What a Nanobody Needs Against a CopY-Family Repressor

The target was a transcriptional repressor of the CopY family from Bacteroidota, in a sequence that may be one domain of it: MEPRSLTRAEAEIMKILWQLGKAFIKDILAQMDDPKPAYTTVATFVRILEKKGIVAHNTYGNTHEFYPLISEQEYRKYEVQQLVENYFDNSVSNLVSFFMKDDNLKKSDLDDLAAFIEKNRSKS
The binder was a nanobody, numbered straight along its chain, and it started as: EVQLQASGGGFVQPGGSLRLSCAASGSTSNTDFMGWFRQAPGKEREFVSAIHIIRKDISYYADSVKGRFTISRDNSKNTVYLQMNSLRAEDTATYYCAPPGAALYLYKDGYWGQGTQVTVSS

Backbone model:
């Protein structure tokens, strides 16, 4: 079993960076919910993301401004691939079948899904 | 999808230089950056450098290689290069080229190809 590339804490920081576009550690911290983690805790997670190549920085005097190298769309694609791989036997149709058996699924959601599938088939 | 082939590895003494090449096949229009990653024996894969494939003069480096390595591109050949100078024993690793999204797959061995071996030893 392979570990995930991003921990929950790392993913939370990335969501903030994607929303801000670029940020100093203090800016990331300002967007986090109370009680806020320590500055050094956030800085540690950002350094881990840098070592992974997910975040880079520009230097302004004694401080660094951080920004993502990976788009939110790339991350969402990765997460869906992991979900399908880990829980649905690498089968998107198994995932869709799971949702179609869910009593909470609205008819409008099914219509939207059908339209989306048809649109993407023609774009291939 | 883009198919990326890394080459140019070899044996070199400390302080020496090597130039790695990353040739793309297929379409590269769906990615903004190309990058280099490496894996030393017994260690996790780590980011080395990235370059924007369209916009001029946009490149990034891991702190451990900054000032020694230079990433560049030749769009006429659809190729990205990594010039490695002042090589050290700790630079010994298999080097891979990949888009930066590959950073999400650092632990997934089946994602990565064979790469190119760089060995820095006296």
């Amino acid at each position: 079993m392979e570990p995930r590339s991003l921990t929950r804490a790392e993913a939370e920081i990335m969501k903030i960076l994607w929303q801000l576009g670029k940020a100093f550690i203090k800016d990331i911290l300002a967007q986090m919910d109370d009680p806020k983690p320590a500055y050094t805790t956030v800085a540690t997670f950002v350094r881990i993301l840098e070592k992974k190549g997910i975040v880079a920085h520009n230097t302004y005097g004694n401080t660094h401004e951080f920004y993502p190298l990976i788009s939110e769309q790339e991350y969402r694609k990765y997460e869906v691939q992991q979900l399908v791989e880990n829980y649905f036997d690498n089968s998107v149709s198994n995932l869709v079948s799971f949702f179609m058996k869910d009593d909470n699924l609205k008819k409008s959601d099914l219509d939207d899904l059908a339209a989306f599938i048809e649109k993407n088939r023609s774009k291939s | 999808e883009v198919q990326l082939q890394a080459s140019g590895g070899g044996f070199v003494q400390p302080g020496g230089s090597l130039r790695l090449s990353c040739a793309a096949s297929g379409s590269t229009s769906n990615t903004d950056f190309m990058g280099w990653f490496r894996q030393a024996p017994g260690k996790e894969r780590e980011f080395v450098s990235a370059i924007h494939i369209i916009r001029k003069d946009i490149s990034y480096y891991a702190d451990s290689v900054k000032g020694r390595f230079t990433i560049s591109r030749d769009n006429s050949k659809n190729t990205v290069y990594l010039q490695m100078n002042s090589l050290r024993a700790e630079d010994t690793a298999t080097y891979y080229c990949a888009p930066p999204g590959a950073a999400l797959y650092l632990y997934k061995d089946g994602y990565w190809g064979q790469g190119t071996q760089v060995t820095v030893s006296s």
Every structure and effect described here was computed, each effect resting on how a structure prediction model scored the interface, and nothing was measured.

The first variant carried Y to G at position 107, in CDR3, and its predicted binding was essentially unchanged from the starting design. Y107 had rested against the target's P3, in a loop near the start of its chain. G107 only grazed P3 and its neighbor E2. Losing a large aromatic ring cost little, which suggests that this contact carried little weight. The starting design remained the current lead.

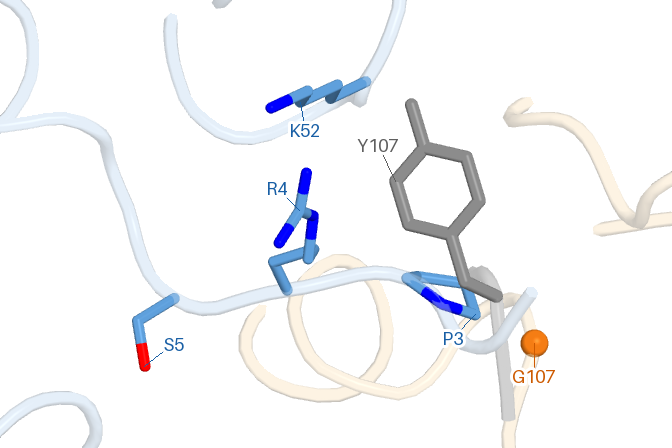
Close-up of Y107G, with the old side chain in gray, the new one in orange and the target's P3, R4, S5 and K52 in blue. Each close-up shows one of several predicted models, with close polar atoms joined by dashes; only those that persist from model to model count as bonds in the text.

The next variant carried N to G at position 30, in CDR1, and it ranked better than the current lead. N30 had made no lasting contact with the target, while G30 came lightly against E74, on a target helix. Elsewhere, the binder's K108 gained a hydrogen bond to the target's Q82. These changes are small, and they don't fully explain the gain. This variant became the current lead.

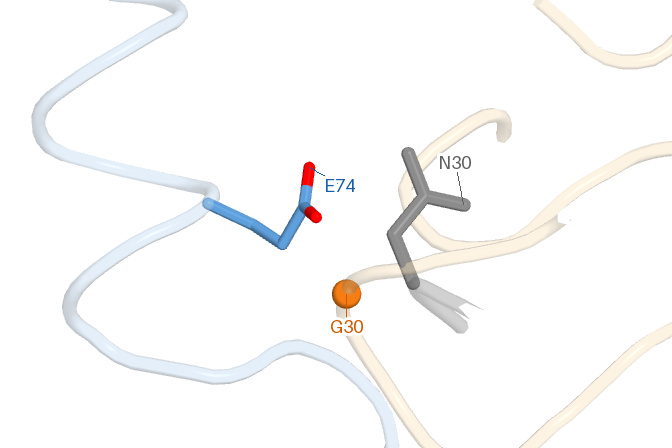
Close-up of N30G, with the old binder laid onto the new pose and the target's E74 drawn.

Then came A to E at position 103, in CDR3, and this variant was expected to be a weaker binder. A103 had sat against G53, in a target loop. E103 formed a salt bridge with the target's R4 instead, but the whole pose shifted. The binder's L104 lost I70, L106 lost K52, and K108 lost its hydrogen bond to Q82. The likely reason is that a longer, charged side chain did not suit a spot filled by a small, nonpolar one. The current lead stayed as it was.

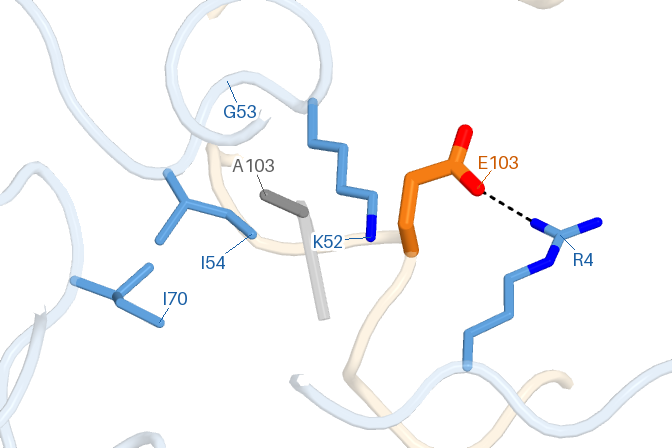
Close-up of A103E, with the target's R4, K52, G53, I54 and I70 drawn.

Two substitutions followed together, G to P at position 30 and A to L at position 103, and the pair ranked worse than the current lead. P30 still only brushed E74. L103 moved from G53 to the neighboring K52, and the pose shifted again. The binder's L106 gained Y75 and Y78, but Y105 lost both its packing against Y78 and its hydrogen bond to Q81. Leucine's extra bulk at 103 may have contributed, though the pair can't be separated. The current lead was kept.

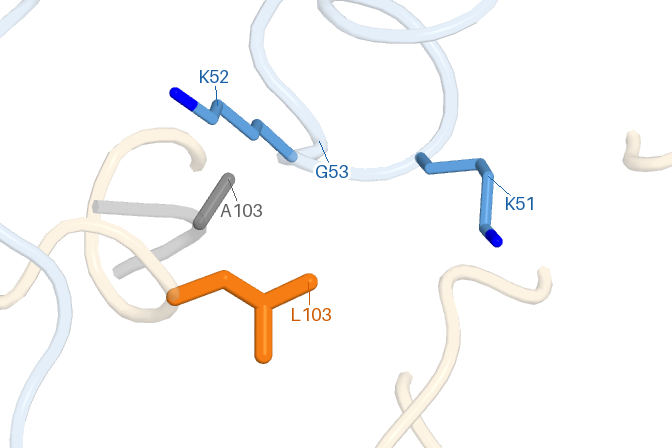
Close-up of A103L, with the old binder laid onto the new pose and the target's K51, K52 and G53 drawn.

The next variant carried three CDR3 substitutions, P to A at position 100, G to A at position 101 and Y to K at position 107, and its predicted binding was improved. A100 lay lightly against G53, L69 and I70, where P100 had brushed E74. A101 now packed against E74, and K107 still only skimmed E2 and P3. The binder's T31 gained a hydrogen bond to E74, and the backbone of L104 gained one to S5, while L106 lost K52. The new polar contacts may have helped, but no single substitution can be credited. This variant became the current lead.

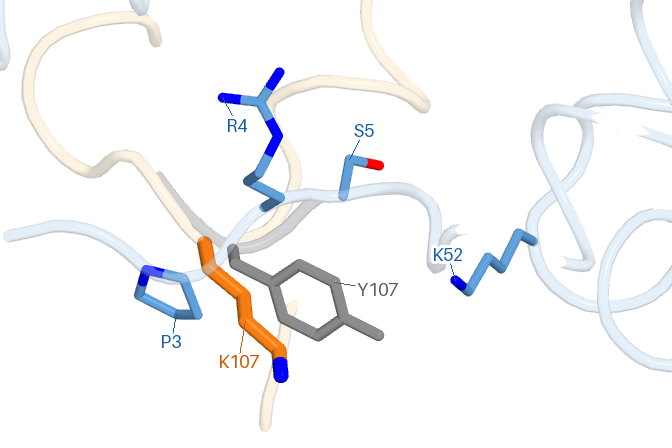
Close-up of Y107K, with the target's P3, R4, S5 and K52 drawn.

Next was L to Y at position 104, in CDR3, and this variant ranked far worse than the current lead. L104 had nestled among L6, I70, Y75 and Y78, a largely nonpolar patch of the target. With Y104 the model reached no pose it could trust, so the new contacts can't be read. Tyrosine is bulkier than leucine and carries a polar hydroxyl, and either could have disturbed the fit. The current lead was unchanged.

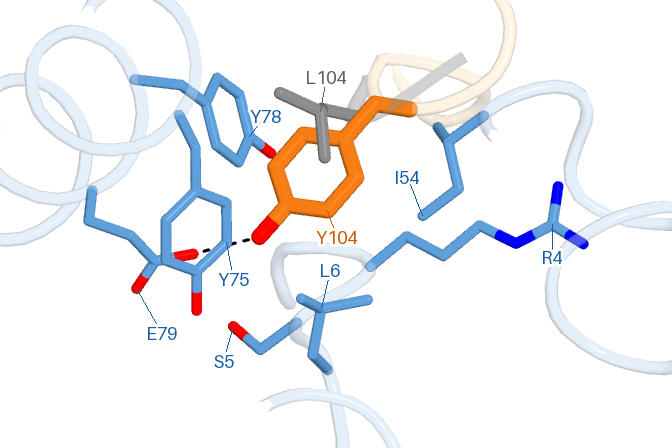
Close-up of L104Y, with the target's R4, S5, L6, I54, Y75, Y78 and E79 drawn.

Another variant combined F to D at position 33 in CDR1, A to G at position 50 in CDR2 and L to T at position 104, and it was expected to be a far weaker binder. F33 had packed against L69, and A50 had lightly touched the same residue. Again no dependable pose emerged. The likely trouble is that all three substitutions removed nonpolar surface, two of them adding polarity or charge, but their shares can't be told apart. The current lead stood.

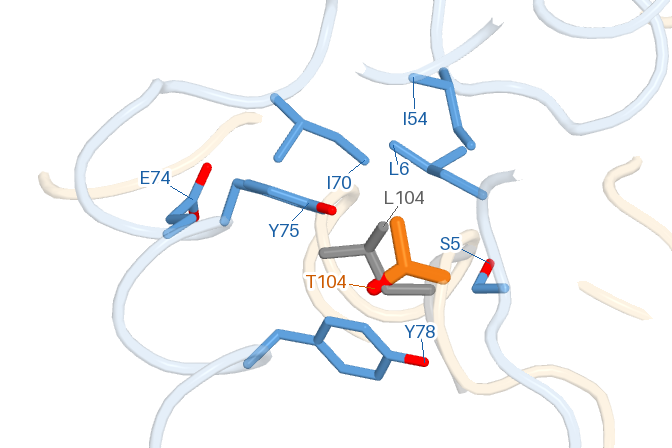
Close-up of L104T, with the variant laid onto the earlier design's pose and the target's S5, L6, I54, I70, E74, Y75 and Y78 drawn.

L to Q at position 104 was then tried alone, and predicted binding was greatly reduced. Here too the model gave no reliable placement. Glutamine is not far from leucine in size but is polar, so the loss probably reflects the nonpolar character of the surrounding target residues. The current lead did not change.

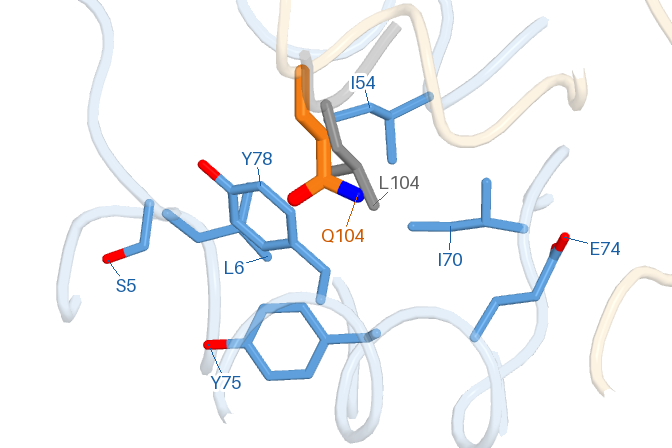
Close-up of L104Q, with the target's S5, L6, I54, I70, E74, Y75 and Y78 drawn.

The following variant joined F to W at position 33, A to K at position 100 and L to S at position 104, and it ranked far worse. Its pose was also untrustworthy. Serine is small and polar, so it could not have replaced leucine's nonpolar contacts, though K100 or W33 may have added to the damage. The current lead was retained.

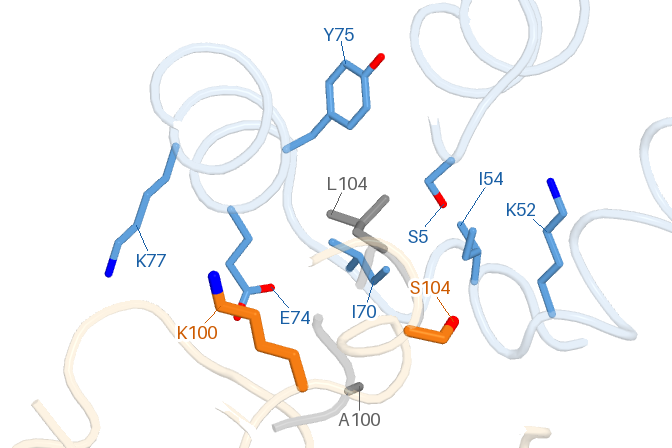
Close-up of L104S and A100K, with the variant laid onto the earlier design's pose and the target's S5, K52, I54, I70, E74, Y75 and K77 drawn.

Next came Y to A at position 105 with K to H at position 107, both in CDR3, and the pair was expected to be a stronger binder. Y105 had packed against Y78 and hydrogen-bonded to Q81. A105 kept the first contact and lost the second. H107 settled against P3, which K107 had only skimmed. The binder's L106 regained K52, K108 packed against Q82, and the backbone hydrogen bond of L104 moved from S5 to Y78. A smaller side chain at 105 may have let the loop sit closer, but the two substitutions were not separated. This variant became the current lead.

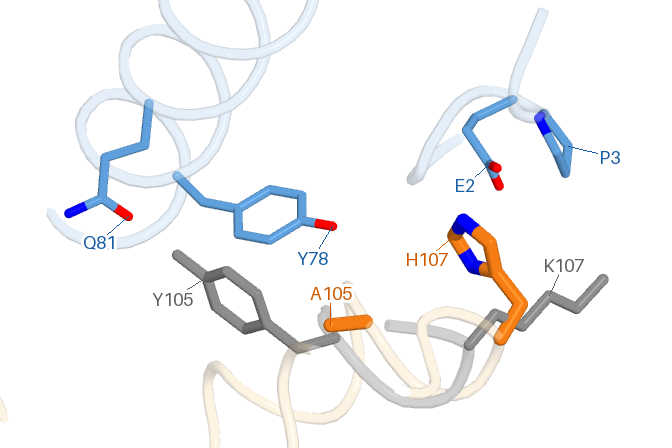
Close-up of Y105A and K107H, with the target's E2, P3, Y78 and Q81 drawn.

F to W at position 33 was then tested by itself, and predicted binding was about the same as the current lead's. W33 kept F33's contact with L69 and added Y67, on a target strand, while H107 lost P3. One aromatic side chain seems to have served as well as the other. The current lead stayed in place.

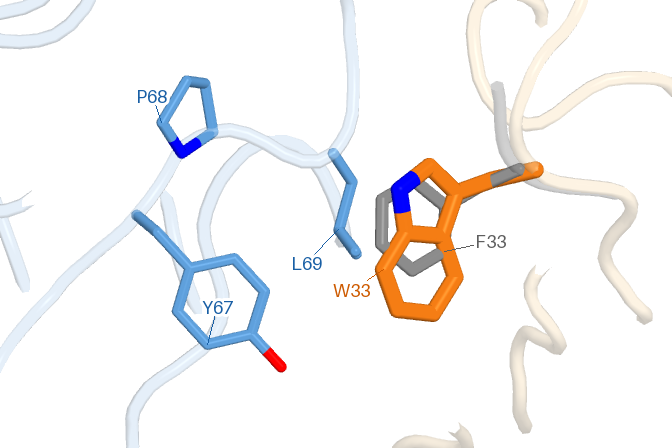
Close-up of F33W, with the target's Y67, P68 and L69 drawn.

The next variant had S to V at position 59, in CDR2, and it ranked worse. S59 had just reached Y67, and V59 held no lasting contact. The binder's D32 also came close to the target's E74, where two negative charges would be expected to repel. That may explain part of the drop. The current lead was kept.

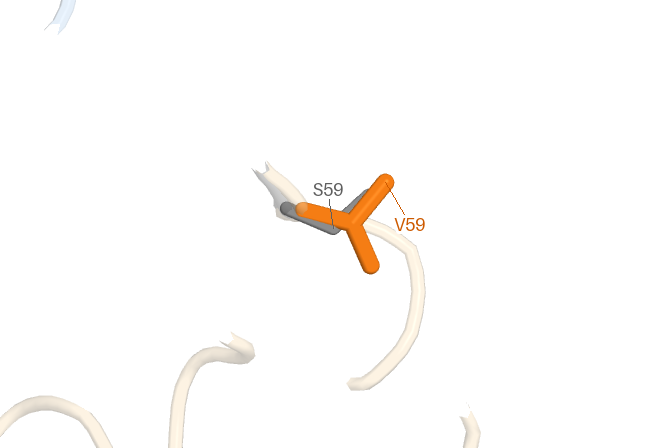
Close-up of S59V, with no target residue close enough to be drawn.

Y to S at position 111, near the end of CDR3, came next, and this variant was expected to be a weaker binder. Y111 had packed against Y78, and S111 reached nothing steadily. The framework residue Y60 also lost its contacts with E50 and its hydrogen bond to H57, gaining only L69. Serine is probably too small to replace the aromatic contact. The current lead was unaltered.

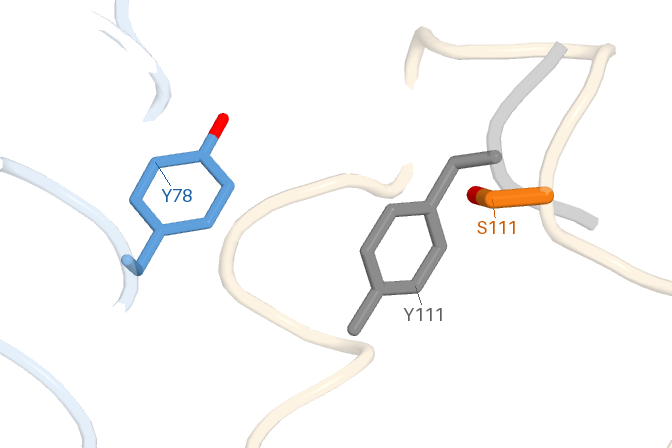
Close-up of Y111S, with the target's Y78 drawn.

Then A to G at position 105 was tried, and predicted binding was greatly reduced. A105 had packed against Y78, whereas G105 only grazed R4, and the pose shifted. Y60 lost E50 again, and F47 slid from K52 to L69. Glycine has no side chain with which to hold Y78, though that one small contact hardly seems enough to explain so large a fall. The current lead held.

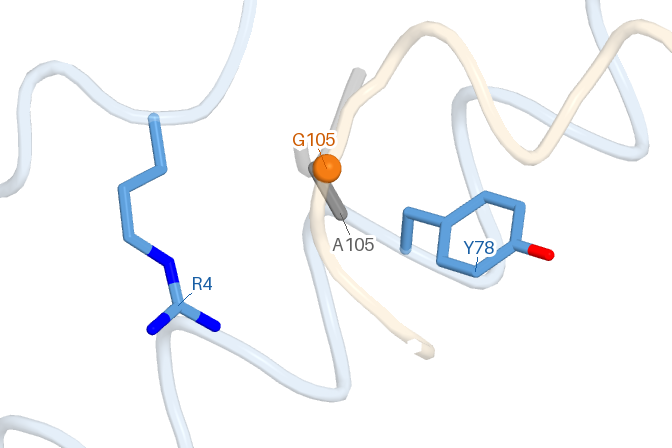
Close-up of A105G, with the target's R4 and Y78 drawn.

The last variant paired L to V at position 106 with K to I at position 108, both in CDR3, and it ranked far worse. L106 had packed against K52, while V106 turned to R4 and S5. K108 had bridged to E85 and hydrogen-bonded to Q82, and I108 kept neither. Isoleucine has no charge to offer E85, which probably mattered, but the pair leaves the blame shared. The current lead stayed.

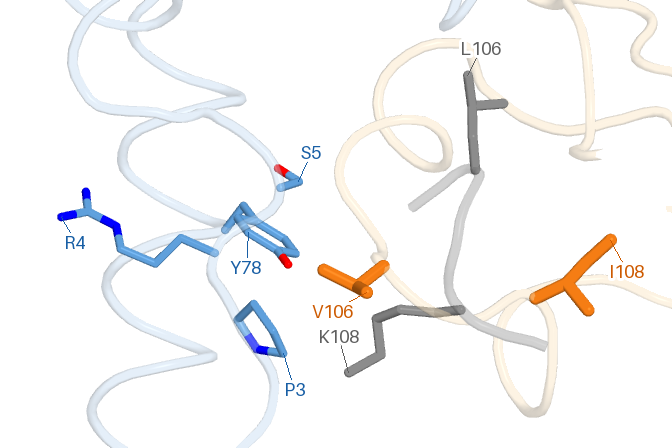
Close-up of L106V and K108I, with the old binder laid onto the new pose and the target's P3, R4, S5 and Y78 drawn.

The overall best was therefore the variant with A105 and H107, which also carried G30, A100 and A101, and it ranked far better than the starting design: EVQLQASGGGFVQPGGSLRLSCAASGSTSGTDFMGWFRQAPGKEREFVSAIHIIRKDISYYADSVKGRFTISRDNSKNTVYLQMNSLRAEDTATYYCAPAAAALALHKDGYWGQGTQVTVSS

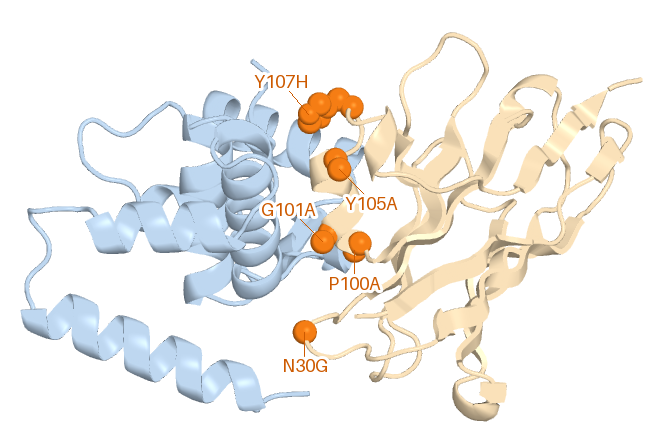
The whole final complex, with the target in pale blue, the binder in pale orange and the side chains that differ from the start as orange spheres.

What, then, do the predictions favor against this target? Above all, they favor leucine at 104, set among L6, I70, Y75 and Y78. Tyrosine and glutamine each failed there alone, and threonine and serine failed in combinations. Next to it, 105 favored alanine: glycine was far worse, while the gain over tyrosine came alongside a change at 107. Position 103 seems to want a small, nonpolar residue, since glutamate did worse alone and leucine did worse in a pair.

Tyrosine at 111 was favored over serine for its contact with Y78. Lysine at 108 suits the target's E85 and Q82, and leucine at 106 meets K52, but those two were only tested together. Position 33 accepted either phenylalanine or tryptophan against L69. At 30, glycine beat asparagine, and at 59, serine beat valine. Position 107 looked tolerant, and the alanines at 100 and 101 arrived in a group, so their separate value is unknown. The things to avoid are polar or bulkier replacements at 104, large side chains at 103, and the loss of the positive charge facing E85, with that last caution the least certain.